The starting design was an antibody Fv that sat mostly on the surface loops of its target, a bacterial cupin. All structures and outcomes here are in silico predictions, computed rather than measured.

Target sequence: MKKLLVAACLVATFSGQALASEEPSLSDKLAPKVEQLAKSTLSWEGSELPAYGEGTPEITVLKITIPAKAQLPLHEHPAINAGVLTKGQLTVITQDKVAGKKELKMKAGDSLIEVVNTCHYGRNEGDEPAEIIVFYAGTKDQVVTTPSKRCV

Starting design: VH: QVHLVQSGAEVKKPGASVKVSCKASGYTITNDYVHWVRQAPGQRLEWMGWIWAYKGETRYSQKFQDRVTITRDTSASTAYMELSSLRSEDTAVYYCALEPVEYFLGPEEIWGQGTMVTVSS VL: DIVMTQSPDSLAVSLGERATINCKSSQNLKYEDYPYNFLAWYQQKPGQPPKLLFYWASNPASGVPDRFSGSGSGTDFTLTISSLQAEDVAVYYCHQDYSEEWTFGGGTKVEIK

Predicted starting complex, target first:
């Protein structure tokens, strides 16, 4: 069962005749694959994201490793932020005077559009470390995390 | 790691003021809380107040609110506590304690070495 | 104001024996369903600043020996030294940071019997 396609990486599309009914062209195999992980004006718990801040933009990217069975402190973010869990599992819990309590369970590969100005924490209920990469879209000199004292 | 270095011992007369400094080295105080705690000889630890370095917001113990001022200079990674109208009962060791806001992991406060303030006539 | 009450005020324990220190808060130090209690334990030796032993009641700070344990929830908390060593002679304080204002217990002086 032979498929014949031009091996060259052409600017154009695919080539070759071995005709479409038998197998995809080489140009199809070389095309990038795109998967949309998230697109929303809402955080994961359903609240609206705030408007982008005014002033000079400043992006902060953090890789956060959460040991097995560890829980993160209660906190909030003033900046719009999104993340991808790259390892393990993580449960995100809102514990907020206004938004109340909701849970999101994440596994590796899952994306997160995180709550903004809403108190929450993370918990790794798994037996292995979790890793999450988080992108904060803030303004210059804006802190990305507000401590738990403001949540209690 | 983070170290807090406080200014040296002071001897003051009643009615004077004292200003104690607390400098973080190996760390820039930005989003942290800096607390001030004193301990008179043989007495319990007594909280005086804190400053939130990010906004400069302060909270003072009701006992001290009329006499204490806590400030910070973020460019110098330094916090300050000033106590006015000193009395003999203000004789104590004054500590600063940094409550760091690192992402996650519990609040492991870091304490300065203490500053002895003696108020005597 | 959250009042922190320690007992006993002093404790004499033989080397290798168990020391138990109790702390009671006037208010619940657990915020709703959030799992941590806002309770810490400090050790203080003469002429030294306080040294953190536990935060969130039972989570040990870095370098705390295994013979120390913290327990309890809500309003009642315990610090235990399972086998007292000479270097454990100190004053121990419980501490709350549930409110924006810190409160310390009166301290418990631990001595060798």
């Amino acid at each position: 069962m032979k498929k014949l396609l031009v091996a060259a990486c052409l600017v154009a599309t695919f080539s070759g005749q071995a005709l479409a009914s038998e197998e995809p062209s080489l140009s199809d195999k070389l095309a990038p694959k795109v998967e949309q992980l998230a697109k929303s004006t809402l955080s994961w718990e359903g609240s609206e994201l705030p408007a982008y801040g005014e002033g000079t933009p400043e992006i902060t990217v953090l890789k956060i490793t959460i040991p097995a069975k560890a829980q993160l402190p209660l906190h909030e973010h003033p900046a719009i932020n999104a993340g991808v869990l790259t390892k393990g599992q993580l449960t995100v819990i809102t514990q907020d005077k206004v938004a109340g309590k909701k849970e999101l369970k994440m596994k590796a590969g899952d994306s997160l559009i995180e709550v903004v100005n809403t108190c929450h924490y993370g918990r790794n209920e798994g037996d292995e470390p979790a890793e999450i990469i988080v992108f904060y879209a803030g303004t210059k000199d804006q802190v990305v995390t507000t401590p738990s004292k403001r949540c209690v | 790691q983070v170290h807090l270095v406080q200014s040296g011992a002071e001897v003051k007369k009643p009615g004077a003021s004292v200003k104690v400094s607390c400098k973080a080295s190996g760390y820039t105080i930005t989003n942290d809380y800096v607390h001030w705690v004193r301990q008179a000889p043989g007495q319990r630890l007594e909280w005086m107040g804190w400053i939130w370095a990010y906004k400069g917001e302060t909270r003072y113990s009701q006992k001290f609110q009329d006499r204490v001022t806590i400030t910070r200079d973020t460019s110098a990674s330094t916090a300050y506590m000033e106590l006015s109208s000193l009395r003999s009962e203000d004789t104590a060791v004054y500590y600063c304690a940094l409550e760091p806001v690192e992402y996650f992991l519990g609040p492991e406060e870091i304490w300065g070495q203490g500053t002895m303030v003696t108020v005597s006539s | 104001d959250i009042v922190m009450t320690q007992s006993p005020d002093s404790l004499a324990v033989s080397l290798g024996e168990r020391a138990t220190i109790n702390c009671k808060s006037s208010q619940n130090l657990k915020y709703e369903d959030y799992p941590y209690n806002f309770l810490a334990w400090y050790q203080q030796k003469p002429g030294q600043p306080p040294k953190l032993l536990f935060y969130w009641a039972s989570n040990p700070a870095s370098g705390v020996p295994d013979r120390f344990s913290g327990s309890g929830s809500g309003t009642d908390f315990t610090l235990t030294i399972s086998s007292l060593q000479a270097e454990d002679v100190a004053v121990y304080y419980c501490h709350q940071d549930y409110s924006e204002e810190w409160t310390f217990g009166g301290g418990t002086k631990v001595e060798i019997k």

Numbering runs sequentially along each chain, not by an antibody scheme. Binder residues are marked VH or VL, and unmarked residues are the target's.

VH lay along the stretch from Val143 to Arg150, combining aromatic packing with salt bridges to Lys149 and Arg150. VL bound chiefly through its long CDR-L1, which spread over Gln71, Pro73, Leu74 and Tyr121 and reached Lys101 and Val152. Each variant was made from the best design so far, called the parent, and compared with it.

The first variant combined VH Y54V, VH F104L and VL D97Y. VH Tyr54 in CDR-H2 had rested on Val143, VH Phe104 in CDR-H3 had no consistent partner, and VL Asp97 in CDR-L3 had grazed Lys149. Predicted binding was reduced, and the parent stayed. The variant could not be placed reliably on the target, so no contacts were available to explain why.

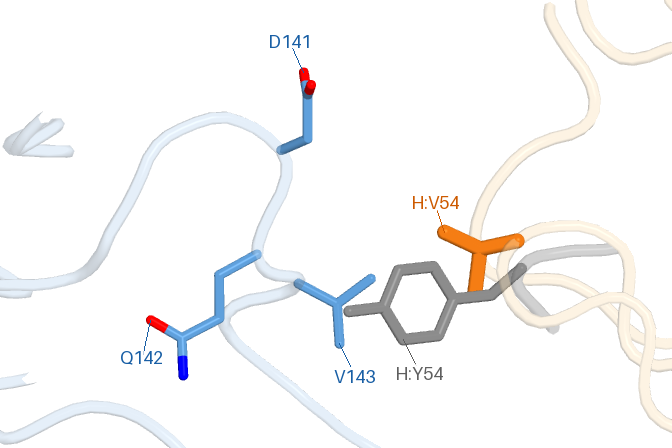
VH Y54V beside Gln142 and Val143, with the old side chain gray, the new one orange and target residues blue. Each close-up shows one of several predicted models, with close polar atoms joined by dashes; a bond that most other predictions lack is treated as absent in the text.

Next came VH G106F in CDR-H3 and VL Y36N in CDR-L1. The glycine had made no lasting contact, while the tyrosine had leaned on Gln71 and hydrogen-bonded to its backbone. The calculation favored the pair, and this variant became the parent. Both new side chains only brushed Gln71, but VH Phe104 now met His75 and His77, and VH Tyr54 reached Gln142. The benefit may have been indirect, coming from a resettling of the loops.

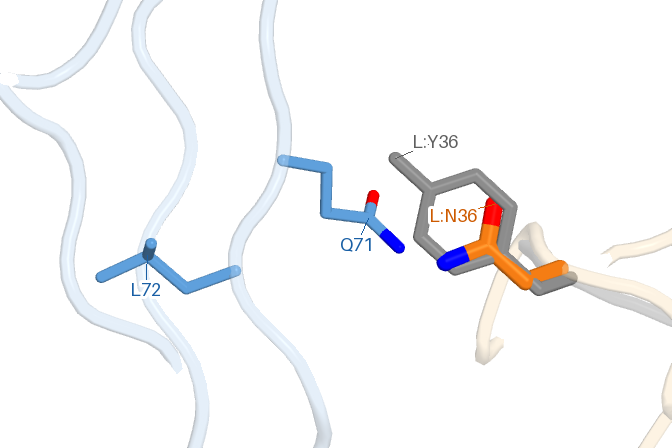
VL Y36N with Gln71 and Leu72.

The third variant carried VH T30R and VH Y33F in CDR-H1, plus VH V101W in CDR-H3. The threonine had no regular partner, the tyrosine had covered Pro147 and Lys149, and the valine had touched Thr146 and Pro147. Predicted binding improved, and all three were carried forward.

VH Arg30 hydrogen-bonded to the Asp141 backbone and lay against Val143, while VH Phe33 kept the tyrosine's partners. VH Trp101 spanned Pro73, His75, Thr145, Pro147 and Ser148. Prolines pack well against aromatic faces, and an indole bridging two target loops plausibly helped, though its share could not be separated from the arginine's.

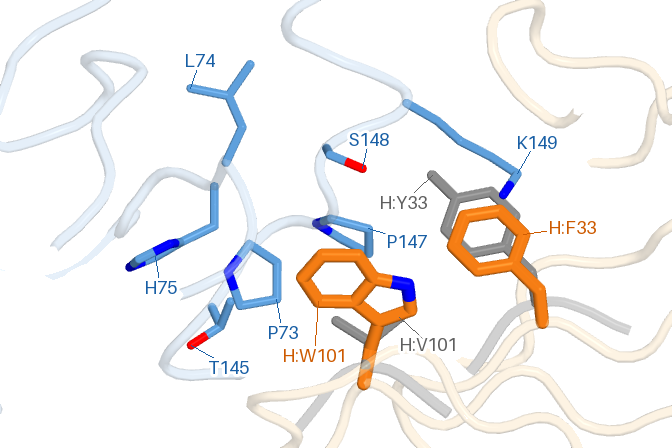
VH V101W and VH Y33F among Pro73, His75, Pro147 and Lys149.

VL Y31G and VL D33R both altered CDR-L1. VL Tyr31 had contacted Leu74, Gln95 and Val152 and bonded to the Cys151 backbone, and VL Asp33 had formed a salt bridge with Lys101. The mutations were expected to hurt and were dropped. The glycine held nothing, the arginine turned to the backbones of Gln95 and Val152, and two other VL aromatics let go of Val152. Losing both a ring and a charge pair probably outweighed the new bonds.

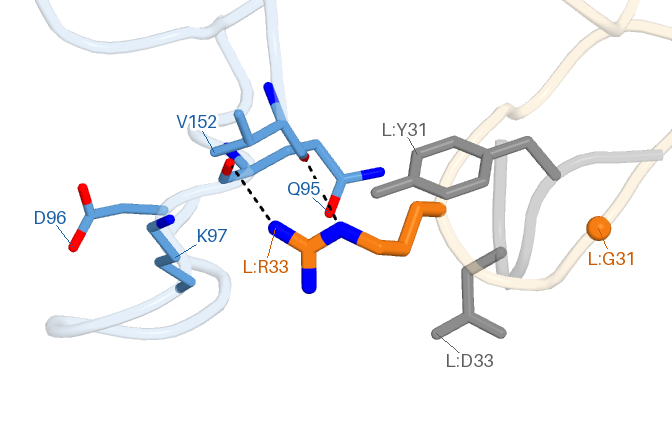
VL D33R and VL Y31G near Gln95 and Val152, with the old binder laid onto the new pose.

Another variant joined VH R30I and VH N31T with VL D33E. VH Arg30 and VH Asn31 had both rested on Val143, bonding to the backbones of Asp141 and Thr145 respectively, and VL Asp33 had paired with Lys101. The calculation strongly disfavored this set. No dependable pose emerged, so it is only a guess that the two beta-branched replacements could not maintain those backbone bonds.

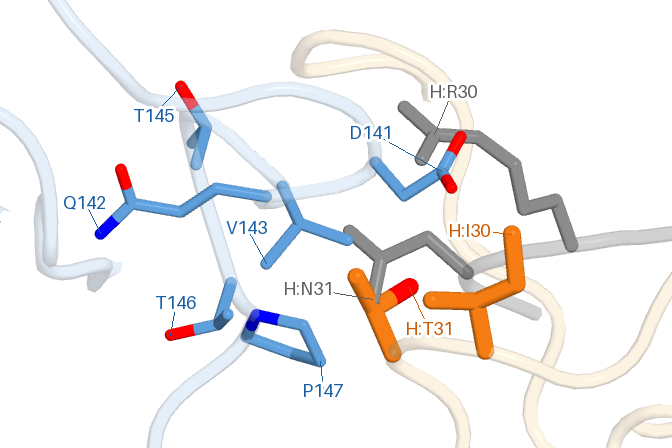
VH N31T and VH R30I alongside Asp141, Val143 and Thr145.

VH R30T, VH W101T and VL F38L changed the arginine at Asp141 and Val143, the tryptophan between Pro73 and Pro147, and a CDR-L1 phenylalanine on Val152. Predicted binding was greatly reduced. VH Thr30 had no stable contact, VH Thr101 retained only Pro147, and VL Leu38 scarcely reached Val152. The smaller side chains apparently left too much of the surface uncovered.

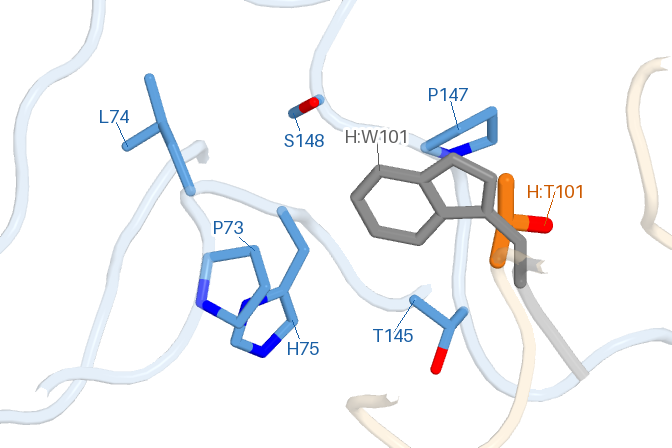
VH W101T with Pro73, His75, Thr145 and Pro147.

The seventh variant brought together VH R30K, VH Y54S and VL F38I. In the parent, the arginine had held the Asp141 backbone and shared Val143 with the tyrosine, while the phenylalanine lay on Val152. This combination was expected to hurt badly. The lysine and isoleucine made no sustained contact, and the serine only skimmed Val143. New salt bridges from VL to Lys149 and Arg150 did not compensate. Lysine's failure to take over the arginine's contacts suggested that they needed more than a positive charge.

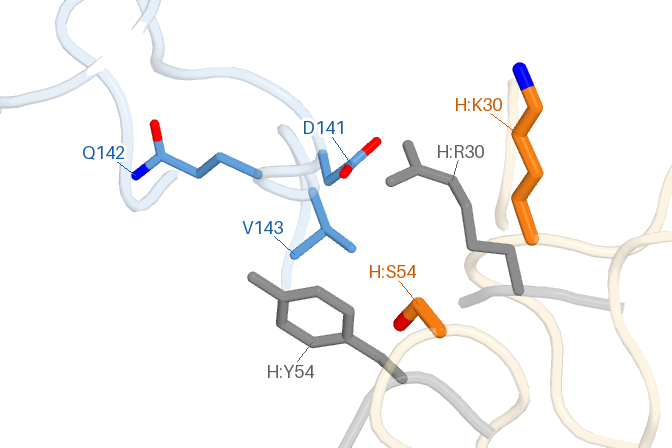
VH Y54S and VH R30K around Asp141, Gln142 and Val143.

VH W101M, VL Y34L and VL Y98F each replaced an aromatic residue. VH Trp101 had bridged the Pro73 and Pro147 loops, VL Tyr34 in CDR-L1 had nestled against Leu74 and Tyr121 while bonding to the Leu74 backbone, and VL Tyr98 in CDR-L3 had touched Val152. Predicted binding fell steeply, leaving the parent in place. The loss of broad rings may have mattered, but the pose was too uncertain to show it.

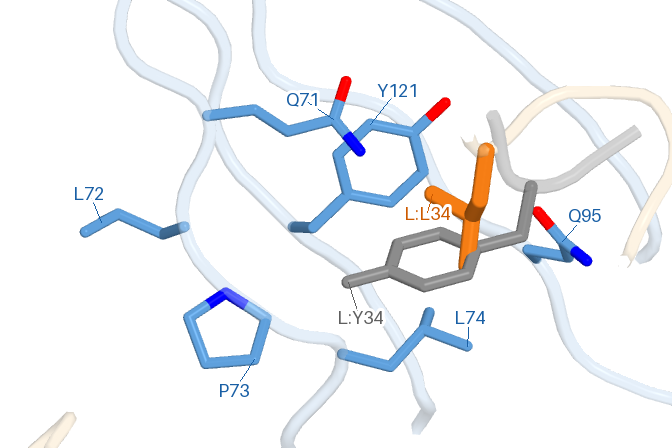
VL Y34L next to Pro73, Leu74 and Tyr121.

The ninth variant made three conservative mutations, VL E32D, VL F38Y and VL E100D. VL Glu32 in CDR-L1 had only grazed Gln95, VL Phe38 had sat on Val152, and VL Glu100 in CDR-L3 had brushed Lys149 and Arg150. Favored by the calculation, this variant became the parent.

VL Asp32 formed a salt bridge with Lys101, and VL Asp100 formed one with Arg150. VL Tyr38 lay against Lys149, which also paired with VL Asp97, although some VH packing on Pro147 and Lys149 was lost. Aspartate is shorter and less flexible than glutamate, and it may have held the same charge in a better position.

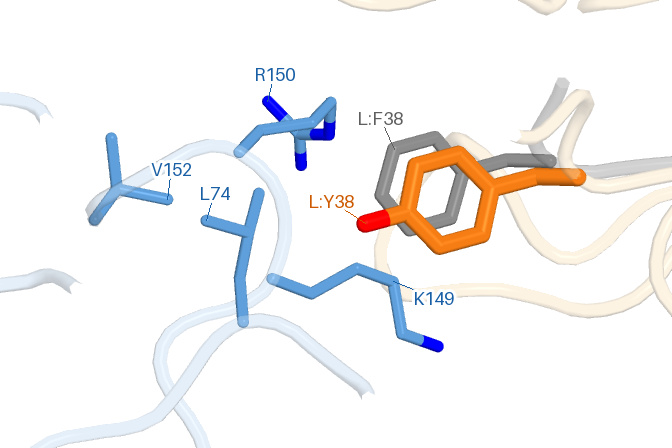
VL F38Y with Lys149, Arg150 and Val152.

VH R30T and VL D100E then restored two starting residues, replacing the arginine at Asp141 and Val143 and the aspartate paired with Arg150. Predicted binding was reduced, so neither was kept. The threonine lost the arginine's contacts, and the glutamate made only glancing contact with Arg150. Either loss, or both, could account for the result.

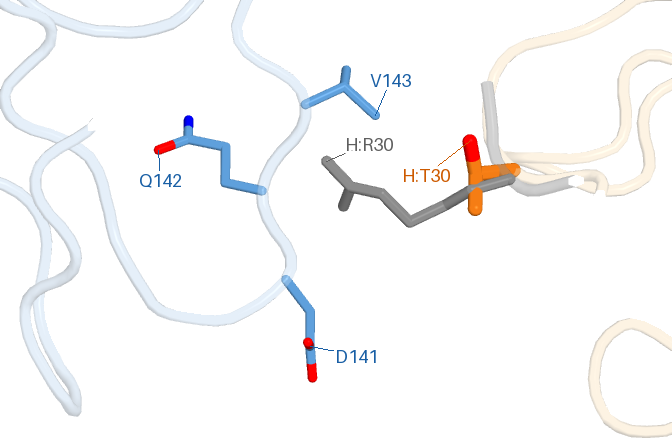
VH R30T beside Asp141 and Val143.

The next variant combined VH F106L, VL Y34L and VL D97T. In this parent VH Phe106 had no persistent partner, VL Tyr34 had bonded to the Leu72 backbone while touching Leu74 and Tyr121, and VL Asp97 had paired with Lys149. The set was heavily disfavored by the calculation. VL Leu34 met Gln71 and Tyr121 without the hydrogen bond, VL Thr97 lost the salt bridge, and VH Leu106 remained unengaged. VL Tyr31 also came away from its partners, suggesting a wider disturbance of CDR-L1.

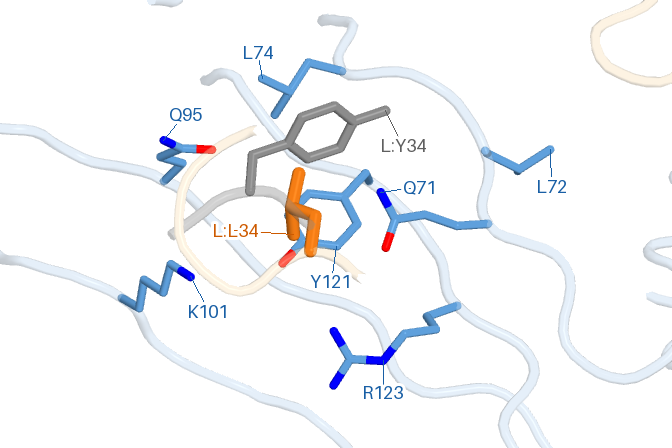
VL Y34L among Gln71, Leu72, Leu74 and Tyr121.

VH W101V, VH F106Y and VL Y31S followed. The tryptophan had covered Pro73, Thr145 and Pro147, the phenylalanine had been largely free of the target, and the tyrosine had lain against Leu74, Arg150 and Cys151. Together the mutations were expected to hurt. VH Val101 touched Thr146 and Pro147 but not Pro73, which VH Tyr106 merely brushed. VL Ser31 hardly reached Lys149 and Arg150, and VL Asp33 lost Lys101. Shrinking two well-packed aromatics was the likely cost.

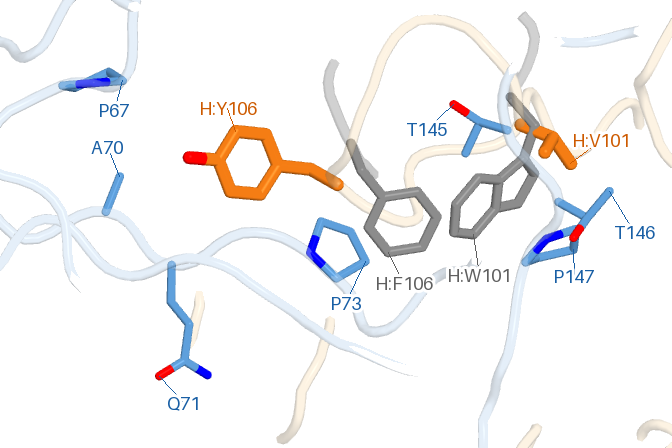
VH W101V and VH F106Y near Pro73, Thr146 and Pro147.

The thirteenth variant carried VH R30Y, VH F104I and VL W56M. VH Arg30 had held Asp141 and Val143, VH Phe104 had rested on His75 and Thr145, and VL Trp56 in CDR-L2 had covered Gln71, Leu72 and Pro73. Predicted binding was sharply reduced. VH Tyr30 reproduced the arginine's contacts and VH Ile104 met His75 and His77, but VL Met56 found no firm contact. That pointed to the missing tryptophan, without proving it responsible.

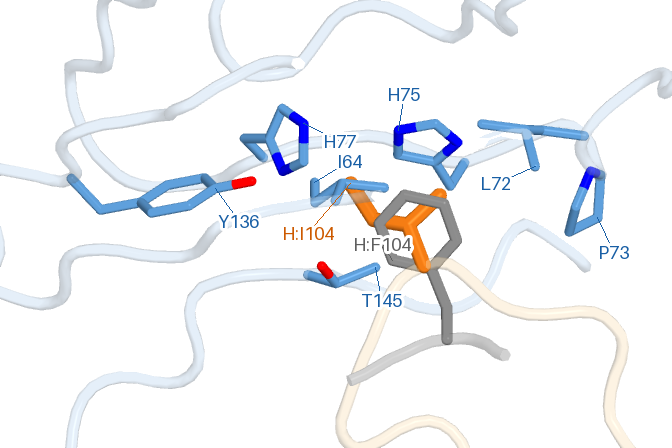
VH F104I with His75, His77 and Thr145.

VL N36K came with VL S99G and VL D100G in CDR-L3. The asparagine and serine had lightly touched Gln71 and Arg150 respectively, and the aspartate had formed a salt bridge with Arg150. The calculation disfavored the variant by a wide margin and gave no trustworthy pose. Removing the acid and loosening the loop with adjacent glycines were possible causes.

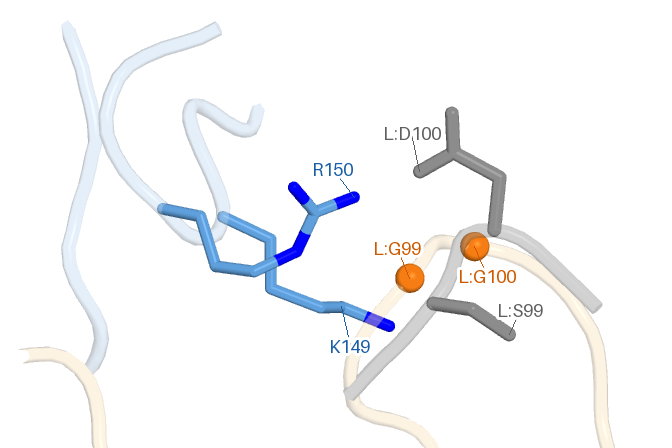
VL D100G and VL S99G by Lys149 and Arg150, with the variant laid onto the earlier design's pose.

VH F104W, VL Y31R and VL Y38H changed residues on both chains. VH Phe104 had contacted His75 and Thr145, VL Tyr31 had met Leu74, Arg150 and Cys151, and VL Tyr38 had supported Lys149. These mutations were expected to hurt severely and were discarded. None of the new side chains settled on the target, and the salt bridges from VL Asp33 and VL Asp97 disappeared. An arginine may have been unwelcome near Lys149 and Arg150, and the tryptophan may have been too bulky for its site.

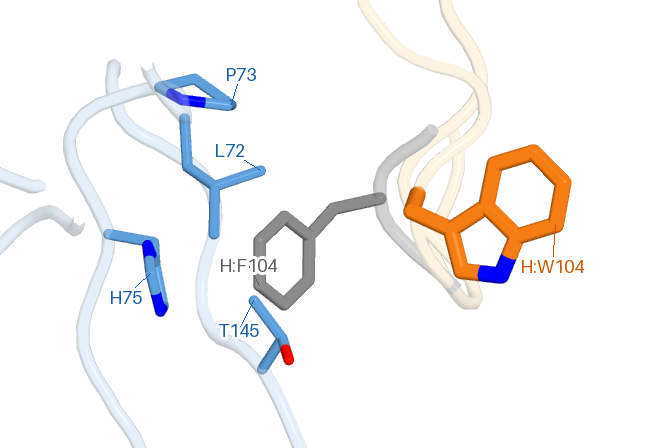
VH F104W beside Pro73, His75 and Thr145.

The best design overall was the ninth variant, with a confidently modelled interface and predicted binding far better than at the start. It carried VH T30R, Y33F, V101W and G106F, together with VL E32D, Y36N, F38Y and E100D.

Final design: VH: QVHLVQSGAEVKKPGASVKVSCKASGYTIRNDFVHWVRQAPGQRLEWMGWIWAYKGETRYSQKFQDRVTITRDTSASTAYMELSSLRSEDTAVYYCALEPWEYFLFPEEIWGQGTMVTVSS VL: DIVMTQSPDSLAVSLGERATINCKSSQNLKYDDYPNNYLAWYQQKPGQPPKLLFYWASNPASGVPDRFSGSGSGTDFTLTISSLQAEDVAVYYCHQDYSDEWTFGGGTKVEIK

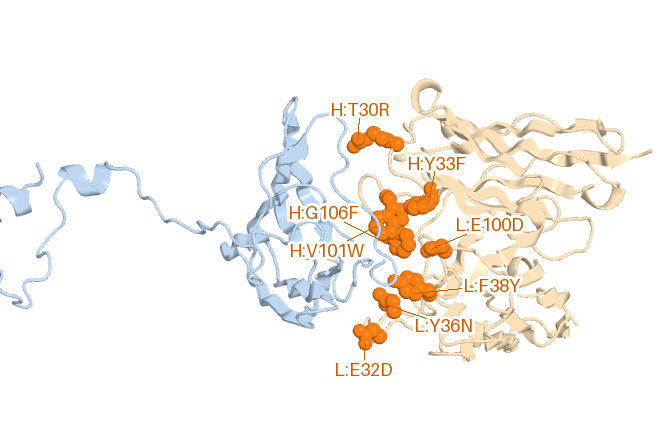
The whole final complex, with the target pale blue, the binder pale orange and side chains that differ from the start as orange spheres.

Because mutations always came in groups, the needs of individual positions remain inferences. The predictions favored broad aromatic cover over the target's loops: tryptophan at VH 101 between Pro73 and Pro147, phenylalanine at VH 104 on His75, tryptophan at VL 56 along Gln71 to Pro73, and tyrosines at VL 31 and VL 34 around Leu74. Near Val143 they favored keeping VH Tyr54 and side chains able to bond to the target's backbone, namely VH Arg30 and VH Asn31.

Opposite the target's basic residues, the predictions favored short acids, with aspartates at VL 32 and VL 33 for Lys101, at VL 97 for Lys149 and at VL 100 for Arg150, and with VL Tyr38 lying against Lys149. They disfavored variants that shrank the central aromatics, removed those acids or put positive charge into CDR-L1.